Biochemist: How does a nanobody grip a surface where flexible, charged lysines surround a few nonpolar side chains and exposed backbone? That is the problem at this site on nicotinate (nicotinamide) nucleotide adenylyltransferase from Candidatus Pacearchaeota.

The target is: MKTNKKIALFGGSFNPIHSQHIKIIEKVIQSKVVDEFWVIPCKKHAFNKDFAPAKNRVDMINLALKNIKQAKVCTVELDSSKTSYTIDTIKILQKKYPNNEFFWVIGSDILHEIHKWQGYKKLLKIISFIILKRDTYPIISINSMNVESIIKIKTNNFSSTEVRENVKKGQSLKKLLPNSIIDYIQKNNLYKKEDKP

The starting nanobody is: QVQLQESGGGLVQAGGSLRLSCAASAAISSIYMVGWYRQAPGKERAAAAAAWEDGGQFAADSVKGRFTISRDNAKNTVYLQMNSLKPEDTAVYYCAARYLWEPTRRYWGQGTQVTVSS

This is the structural model for those sequences.
């Protein structure tokens, strides 16, 4: 059993996880840059009713990853009061798993905003990045960033917002989600409008 | 290039103590992370104890409460105090460090043998 693993970290709300997320996960694993891929759901925003509870988001991530043996959910941001920022999450993981090497997955559409992240100068130093290059977002150079790999992804206009809007409007989810997640959303009444006369 | 040199290994009876030293060629005041890793026969190398620049610490469950990391900045040396040693602690022990100026790079020492007899 290998104890020194290269692990991709992919943070987000996953509210819910959708088919484009799954495609990204599969693409990164297929590239052989990493041994494992960890999906890191963030905490629920207290005043956003459209934000599903953490348990439901974790369940949906597990359904999405069922057939991807190198991927798993990592609940570190849900389990700790000390994970307000990405740099906090990374430090906690590095301390908990000193045998592992971690890589933060980031989309090319976010690169111009990383300087706004809490502790970004130190963040760029303590972890290497895997950049997801989208067709419409050129790679910009960022001083002091260690880039392990650039992985091209095909841009689809899927978003969790689109999923939630389609639920509210009673519109099809078939192109956005696997059937198991569609069934889960329906059984748990997630993302529905609050009332109908 | 950073060089790390371990010393202080040897043969010790179960229940005994050893202190390992790791002399560094670069200032340890600039360390992001320093740790002691060990490789027992037939196993992969794994972290036994580690310390971070912000005071965070790690200890493997098998050594918790028995192993302590300390530093002497004046001597540019990191120590591992190993108490209540068990035959299962027999391994080659490696010092490893990551520095604040390039913390994605981990530097390794050559290793020192610790053998605990019953």
């Amino acid at each position: 059993m290998k104890t020194n693993k290269k692990i991709a970290l992919f943070g987000g709300s996953f509210n819910p996880i959708h088919s484009q997320h799954i495609k990204i996960i599969e693409k990164v694993i297929q590239s052989k840059v990493v041994d494992e891929f960890w999906v890191i759901p963030c905490k629920k925003h207290a005043f956003n009713k459209d934000f599903a509870p953490a348990k439901n988001r974790v369940d949906m991530i597990n359904l999405a990853l069922k057939n991807i043996k190198q991927a798993k959910v990592c609940t570190v941001e849900l389990d700790s009061s000390k994970t307000s920022y990405t740099i906090d999450t990374i430090k906690i993981l590095q301390k908990k798993y000193p045998n592992n090497e971690f890589f933060w997955v980031i989309g090319s559409d976010i690169l111009h905003e990383i300087h706004k992240w809490q502790g970004y100068k130190k963040l760029l130093k303590i972890i290497s990045f895997i950049i997801l290059k989208r067709d419409t977002y050129p790679i910009i150079s960022i001083n002091s960033m260690n880039v392990e790999s650039i992985i091209k992804i095909k841009t689809n206009n899927f978003s969790s917002t689109e999923v939630r809007e389609n639920v509210k409007k009673g519109q099809s989810l078939k192109k956005l989600l696997p059937n198991s997640i569609i069934d889960y959303i329906q059984k748990n009444n997630l993302y529905k409008k609050e009332d109908k006369p | 290039q950073v060089q790390l040199q371990e010393s202080g290994g040897g043969l010790v009876q179960a229940g005994g103590s050893l202190r390992l030293s790791c002399a560094a060629s670069a200032a340890i005041s600039s360390i992001y992370m320093v740790g002691w890793y060990r490789q027992a026969p037939g196993k992969e190398r794994a972290a036994a104890a580690a310390a971070w620049e912000d005071g965070g610490q790690f200890a493997a469950d098998s050594v918790k409460g028995r192993f302590t990391i300390s530093r002497d900045n004046a001597k540019n040396t990191v120590y591992l105090q190993m108490n209540s040693l068990k035959p299962e602690d027999t391994a080659v022990y490696y010092c490893a460090a990551r520095y604040l100026w390039e913390p994605t790079r981990r530097y390794w020492g050559q290793g020192t043998q610790v053998t605990v007899s019953s």

Structural biologist: Every structure and binding effect here is a computed estimate, with no experimental test behind it. Numbering runs sequentially along each chain, without an antibody scheme.

Biochemist: What does E102K do in the binder's CDR3?

Structural biologist: Predicted affinity rises, making this the baseline. The glutamate has no steady partner, and the lysine only grazes target N146, so direct contacts don't explain the gain.

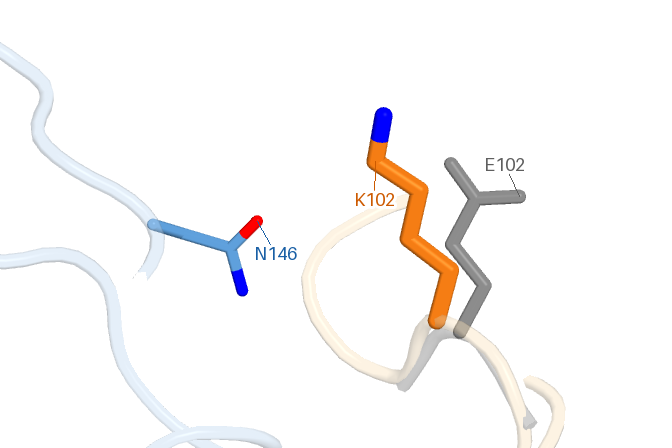
E102K near target N146, with the old side chain gray, the new one orange and the target residue blue. Here and below, any dashes link polar atoms that lie close in one sampled model; the discussion ignores those that don't recur across predictions.

Biochemist: What about D54R+T104Q, in CDR2 and CDR3?

Structural biologist: That variant scores far below the baseline and is dropped. Beforehand, binder D54 forms a salt bridge with target K95, and binder T104 rests against target I127. Afterward, the nanobody cannot be placed reliably. Arginine may repel the lysine, but neither mutation is tested alone.

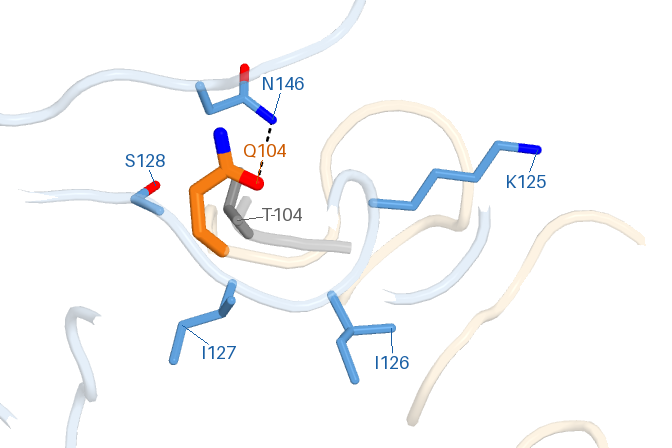
T104Q with target K125, I126, I127, S128 and N146.

Biochemist: And D54F?

Structural biologist: It is expected to be a weaker binder, so D54 stays. The ring lies against target K91 but gives up the salt bridge to target K95. Nonpolar contact seems a poor exchange for that charge pair.

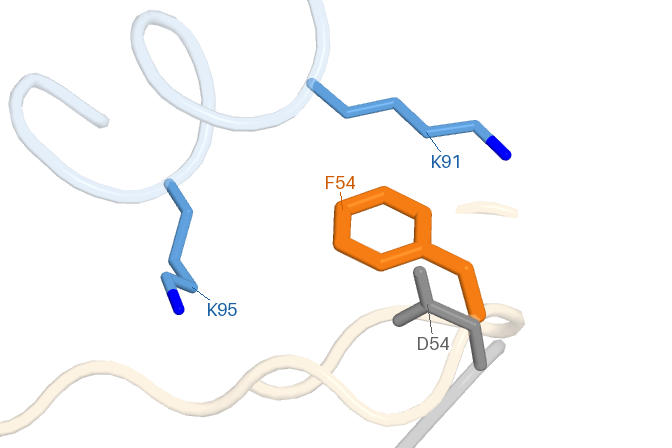
D54F with target K91 and K95.

Biochemist: How does W101G fare in CDR3?

Structural biologist: The predicted effect is positive, and it joins E102K in the baseline. The tryptophan has no lasting target contact, whereas glycine makes a backbone-to-backbone hydrogen bond with target K125. Binder L100 also settles against target K122 and K125, and binder Y32 against target Q94, although binder P103 leaves target K125 and binder T104 leaves target I127. Glycine's small size and flexibility probably let the loop reseat.

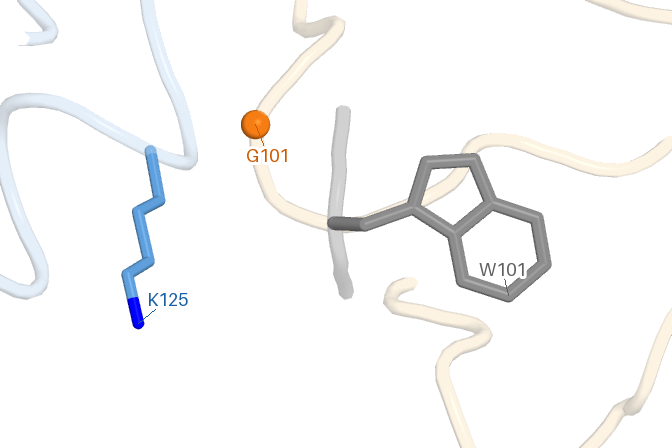
W101G beside target K125.

Biochemist: What happens with F58Y in CDR2?

Structural biologist: It is predicted to be harmless but brings no gain, so F58 remains. Either ring sits against target P98, and the added hydroxyl appears to matter little.

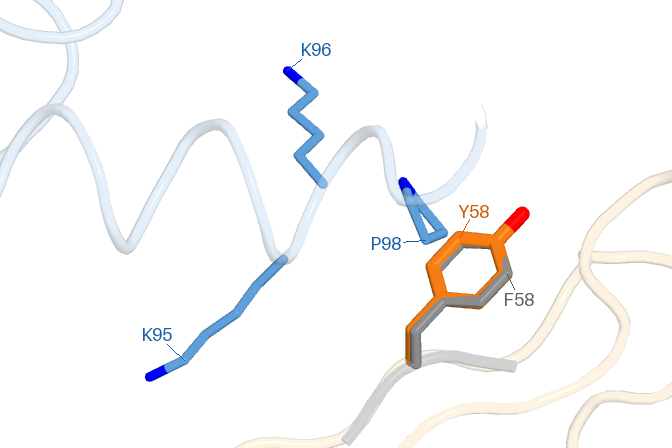
F58Y with target K95, K96 and P98.

Biochemist: And T104H, back in CDR3?

Structural biologist: It scores level with the baseline and isn't kept. Threonine now contacts target E101 and F103, while histidine instead hydrogen-bonds to target N146. Neighboring binder P103 trades target S128 for K125. These exchanges seem to cancel.

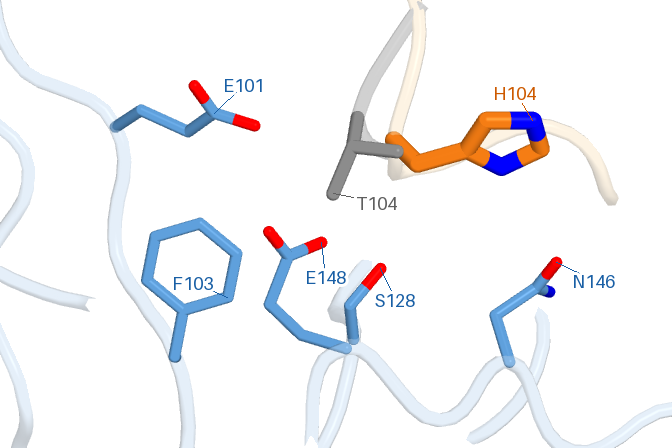
T104H with target E101, F103, S128, N146 and E148.

Biochemist: What comes of R98K+K102L in the same loop?

Structural biologist: Predicted affinity hardly moves, and the baseline stands. Binder R98 skims target Q94 and I126, and its replacement skims only Q94. At binder position 102, both side chains brush target K125, with leucine also just reaching N146. Binder T104 gains target K125, I126 and I127, while binder P103 loses both isoleucines and binder G101 loses its hydrogen bond. The new packing may offset those losses.

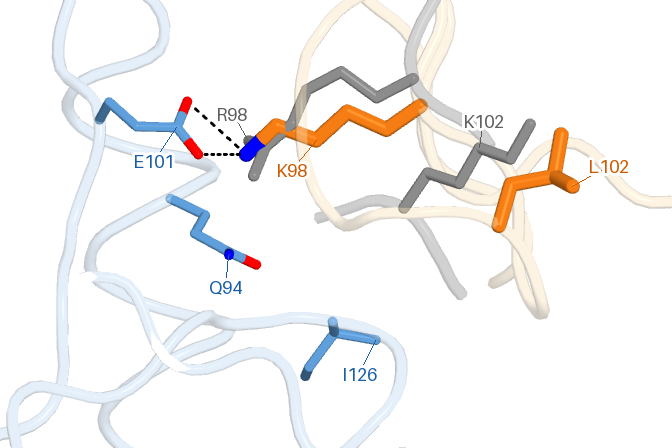
R98K+K102L with target Q94, E101 and I126.

Biochemist: What does F58L do in CDR2?

Structural biologist: Predicted affinity falls sharply, so phenylalanine stays. Leucine loses the ring's contact with target P98 and only grazes target K95. Binder framework residue A47 also loses P98, along with its backbone hydrogen bond to target N99. New contacts, from binder M33 to target P98 and binder R98 to the backbone of target N100, don't compensate. Since tyrosine is tolerated, I infer that this position needs a flat aromatic face against the proline.

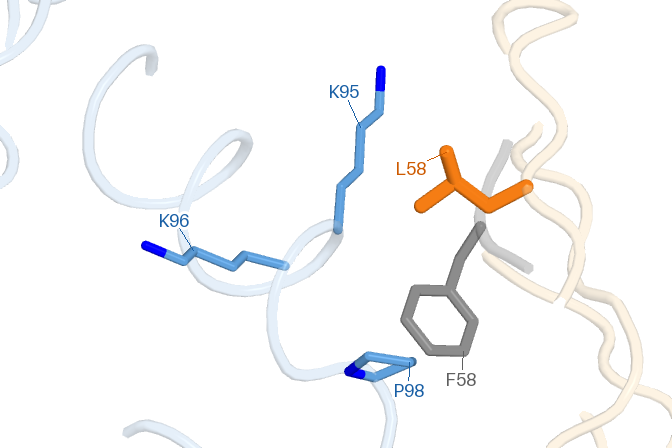
F58L with target K95, K96 and P98.

Biochemist: How about Y32F+G101D, in CDR1 and CDR3?

Structural biologist: The pair is predicted to be harmful and is discarded. Binder Y32 hydrogen-bonds to target Q94 and lies against it and I126. Phenylalanine, lacking the hydroxyl, loses that bond and contacts target K122 and I126. Aspartate loses glycine's backbone bond to target K125, and binder P103 comes away from target I126, I127 and S128. Either mutation, or both, could be responsible.

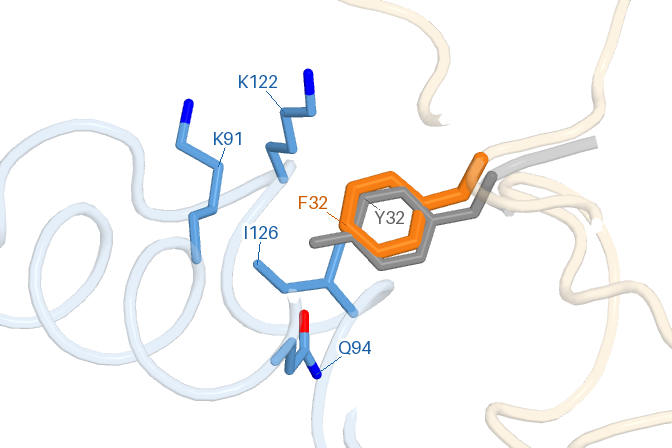
Y32F with target K91, Q94, K122 and I126.

Biochemist: And R106K in CDR3?

Structural biologist: The predicted effect is neutral, and R106 is retained. Arginine hydrogen-bonds to the backbone of target P98, which lysine scarcely reaches. Meanwhile binder framework residue E44 gains contact with target K2 and a hydrogen bond to the backbone of target T3, perhaps making up the difference.

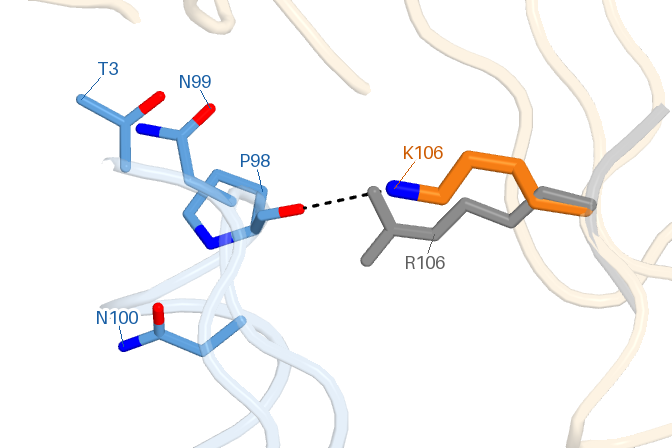
R106K with target T3, P98, N99 and N100.

Biochemist: What is the effect of G56L in CDR2?

Structural biologist: It scores below the baseline, so glycine stays. Leucine turns a glancing contact with target K95 into real packing, and binder E44 gains hydrogen bonds to target T3, while binder P103 loses target S128. Those contacts don't readily explain the decline; possibly the loop needs glycine's backbone freedom.

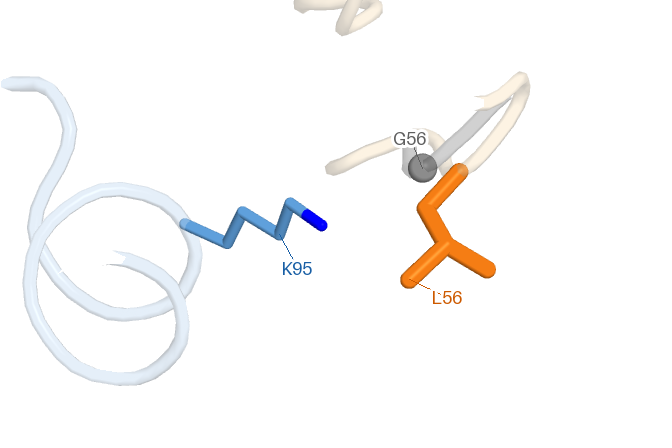
G56L beside target K95.

Biochemist: How does T104K compare, in CDR3?

Structural biologist: It is expected to bind about as well, and isn't adopted. Lysine swaps threonine's contacts with target E101 and F103 for packing against target S128 and a salt bridge with target E148, while binder P103 loses S128. An exposed salt bridge often gains little, because both charges must shed water, and that may apply here.

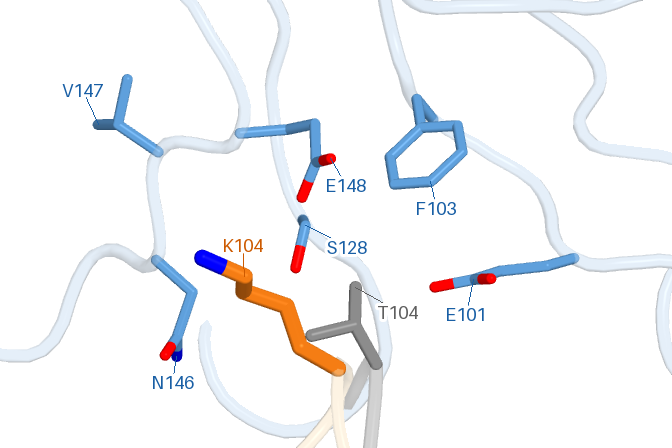
T104K with target E101, F103, S128 and E148 among the surrounding residues.

Biochemist: What about P103L+R106Q, both in CDR3?

Structural biologist: The predicted effect is negative, and neither is kept. Binder P103 nestles against target I126, I127, S128 and N146, whereas leucine finds no stable contact. Glutamine loses arginine's bond to the backbone of target P98 and merely brushes target N4, and binder T104 loses target F103. Because R106K is tolerated, I suspect the loss of the rigid proline, but glutamine also removes a charge that lysine preserves.

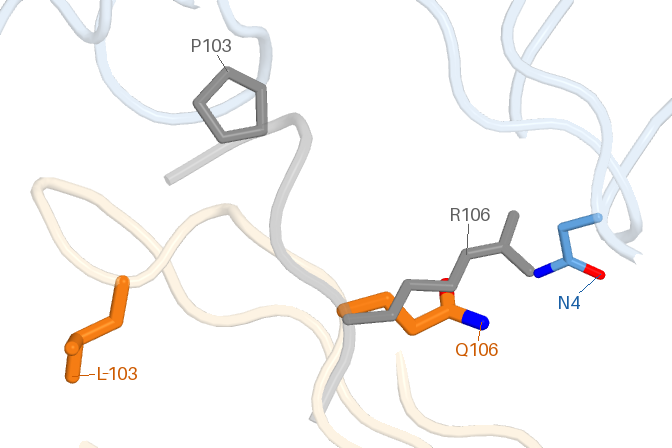
P103L+R106Q near target N4, with the old binder laid onto the new pose.

Biochemist: And Y99F in that loop?

Structural biologist: Predicted affinity is essentially unchanged, so Y99 stays. Both rings only skim target K125, which suggests the hydroxyl has little role at the interface.

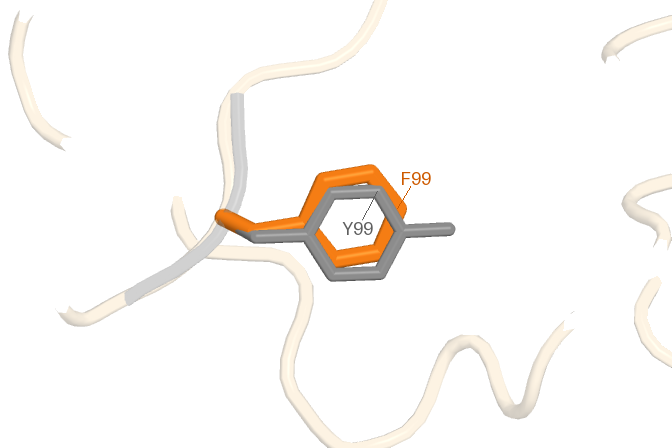
Y99F, with no target residue close enough to be drawn.

Biochemist: What does E53D+R98K do, across CDR2 and CDR3?

Structural biologist: This variant is expected to be a stronger binder and becomes the baseline. The shorter aspartate preserves glutamate's salt bridge with target K122. Binder K98 replaces arginine's faint contacts with target Q94 and I126 by a salt bridge to target E101. Binder R106 also pairs with that glutamate, and binder Y32 gains packing against target K122. R98K forms no such bridge alongside K102L, so context seems to matter, and neither mutation can take sole credit.

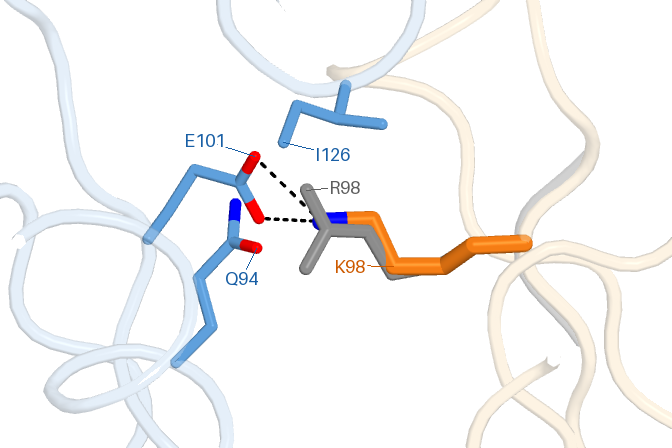
R98K with target Q94, E101 and I126.

Biochemist: Which design comes out best overall?

Structural biologist: The one carrying E53D+R98K+W101G+E102K. It scores far above the starting nanobody, and its interface is predicted with confidence.

Its sequence is: QVQLQESGGGLVQAGGSLRLSCAASAAISSIYMVGWYRQAPGKERAAAAAAWDDGGQFAADSVKGRFTISRDNAKNTVYLQMNSLKPEDTAVYYCAAKYLGKPTRRYWGQGTQVTVSS

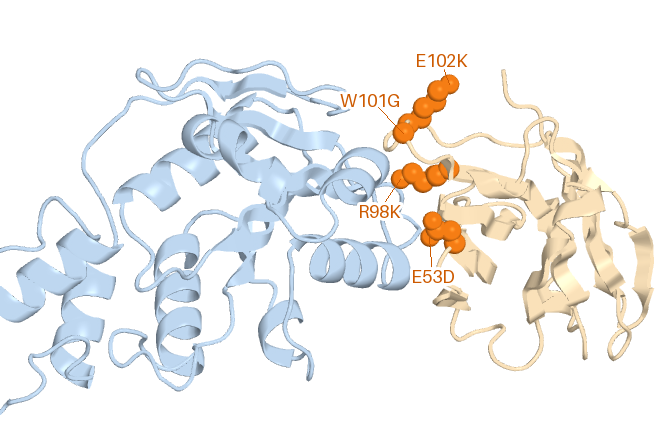
The whole final complex, with the target pale blue, the binder pale orange and the mutated side chains of E53D+R98K+W101G+E102K as orange spheres.

Biochemist: So what does this target want from a binder?

Structural biologist: The predictions favor charges matched locally: acidic residues at binder positions 53 and 54 for target K122 and K95, and basic ones at 98 and 106 for target E101. Around target P98, they favor an aromatic ring at binder position 58, with binder W52 and A47 packing alongside and binder Y37 bonding to the proline's backbone, though those three are never varied. Binder Y32 offers a hydroxyl to target Q94 and a ring to target I126.

In CDR3, the favored arrangement has glycine at 101 against the backbone of target K125, leucine at 100 along the target lysines, and proline at 103 against target I126 and I127. Lysine is preferred to glutamate at binder position 102, while 99 accepts phenylalanine and 104 accepts histidine or lysine. The predictions argue against removing the binder's acid at 54 or ring at 58, putting leucine at 56 or tryptophan at 101, and making the paired mutations Y32F+G101D or P103L+R106Q.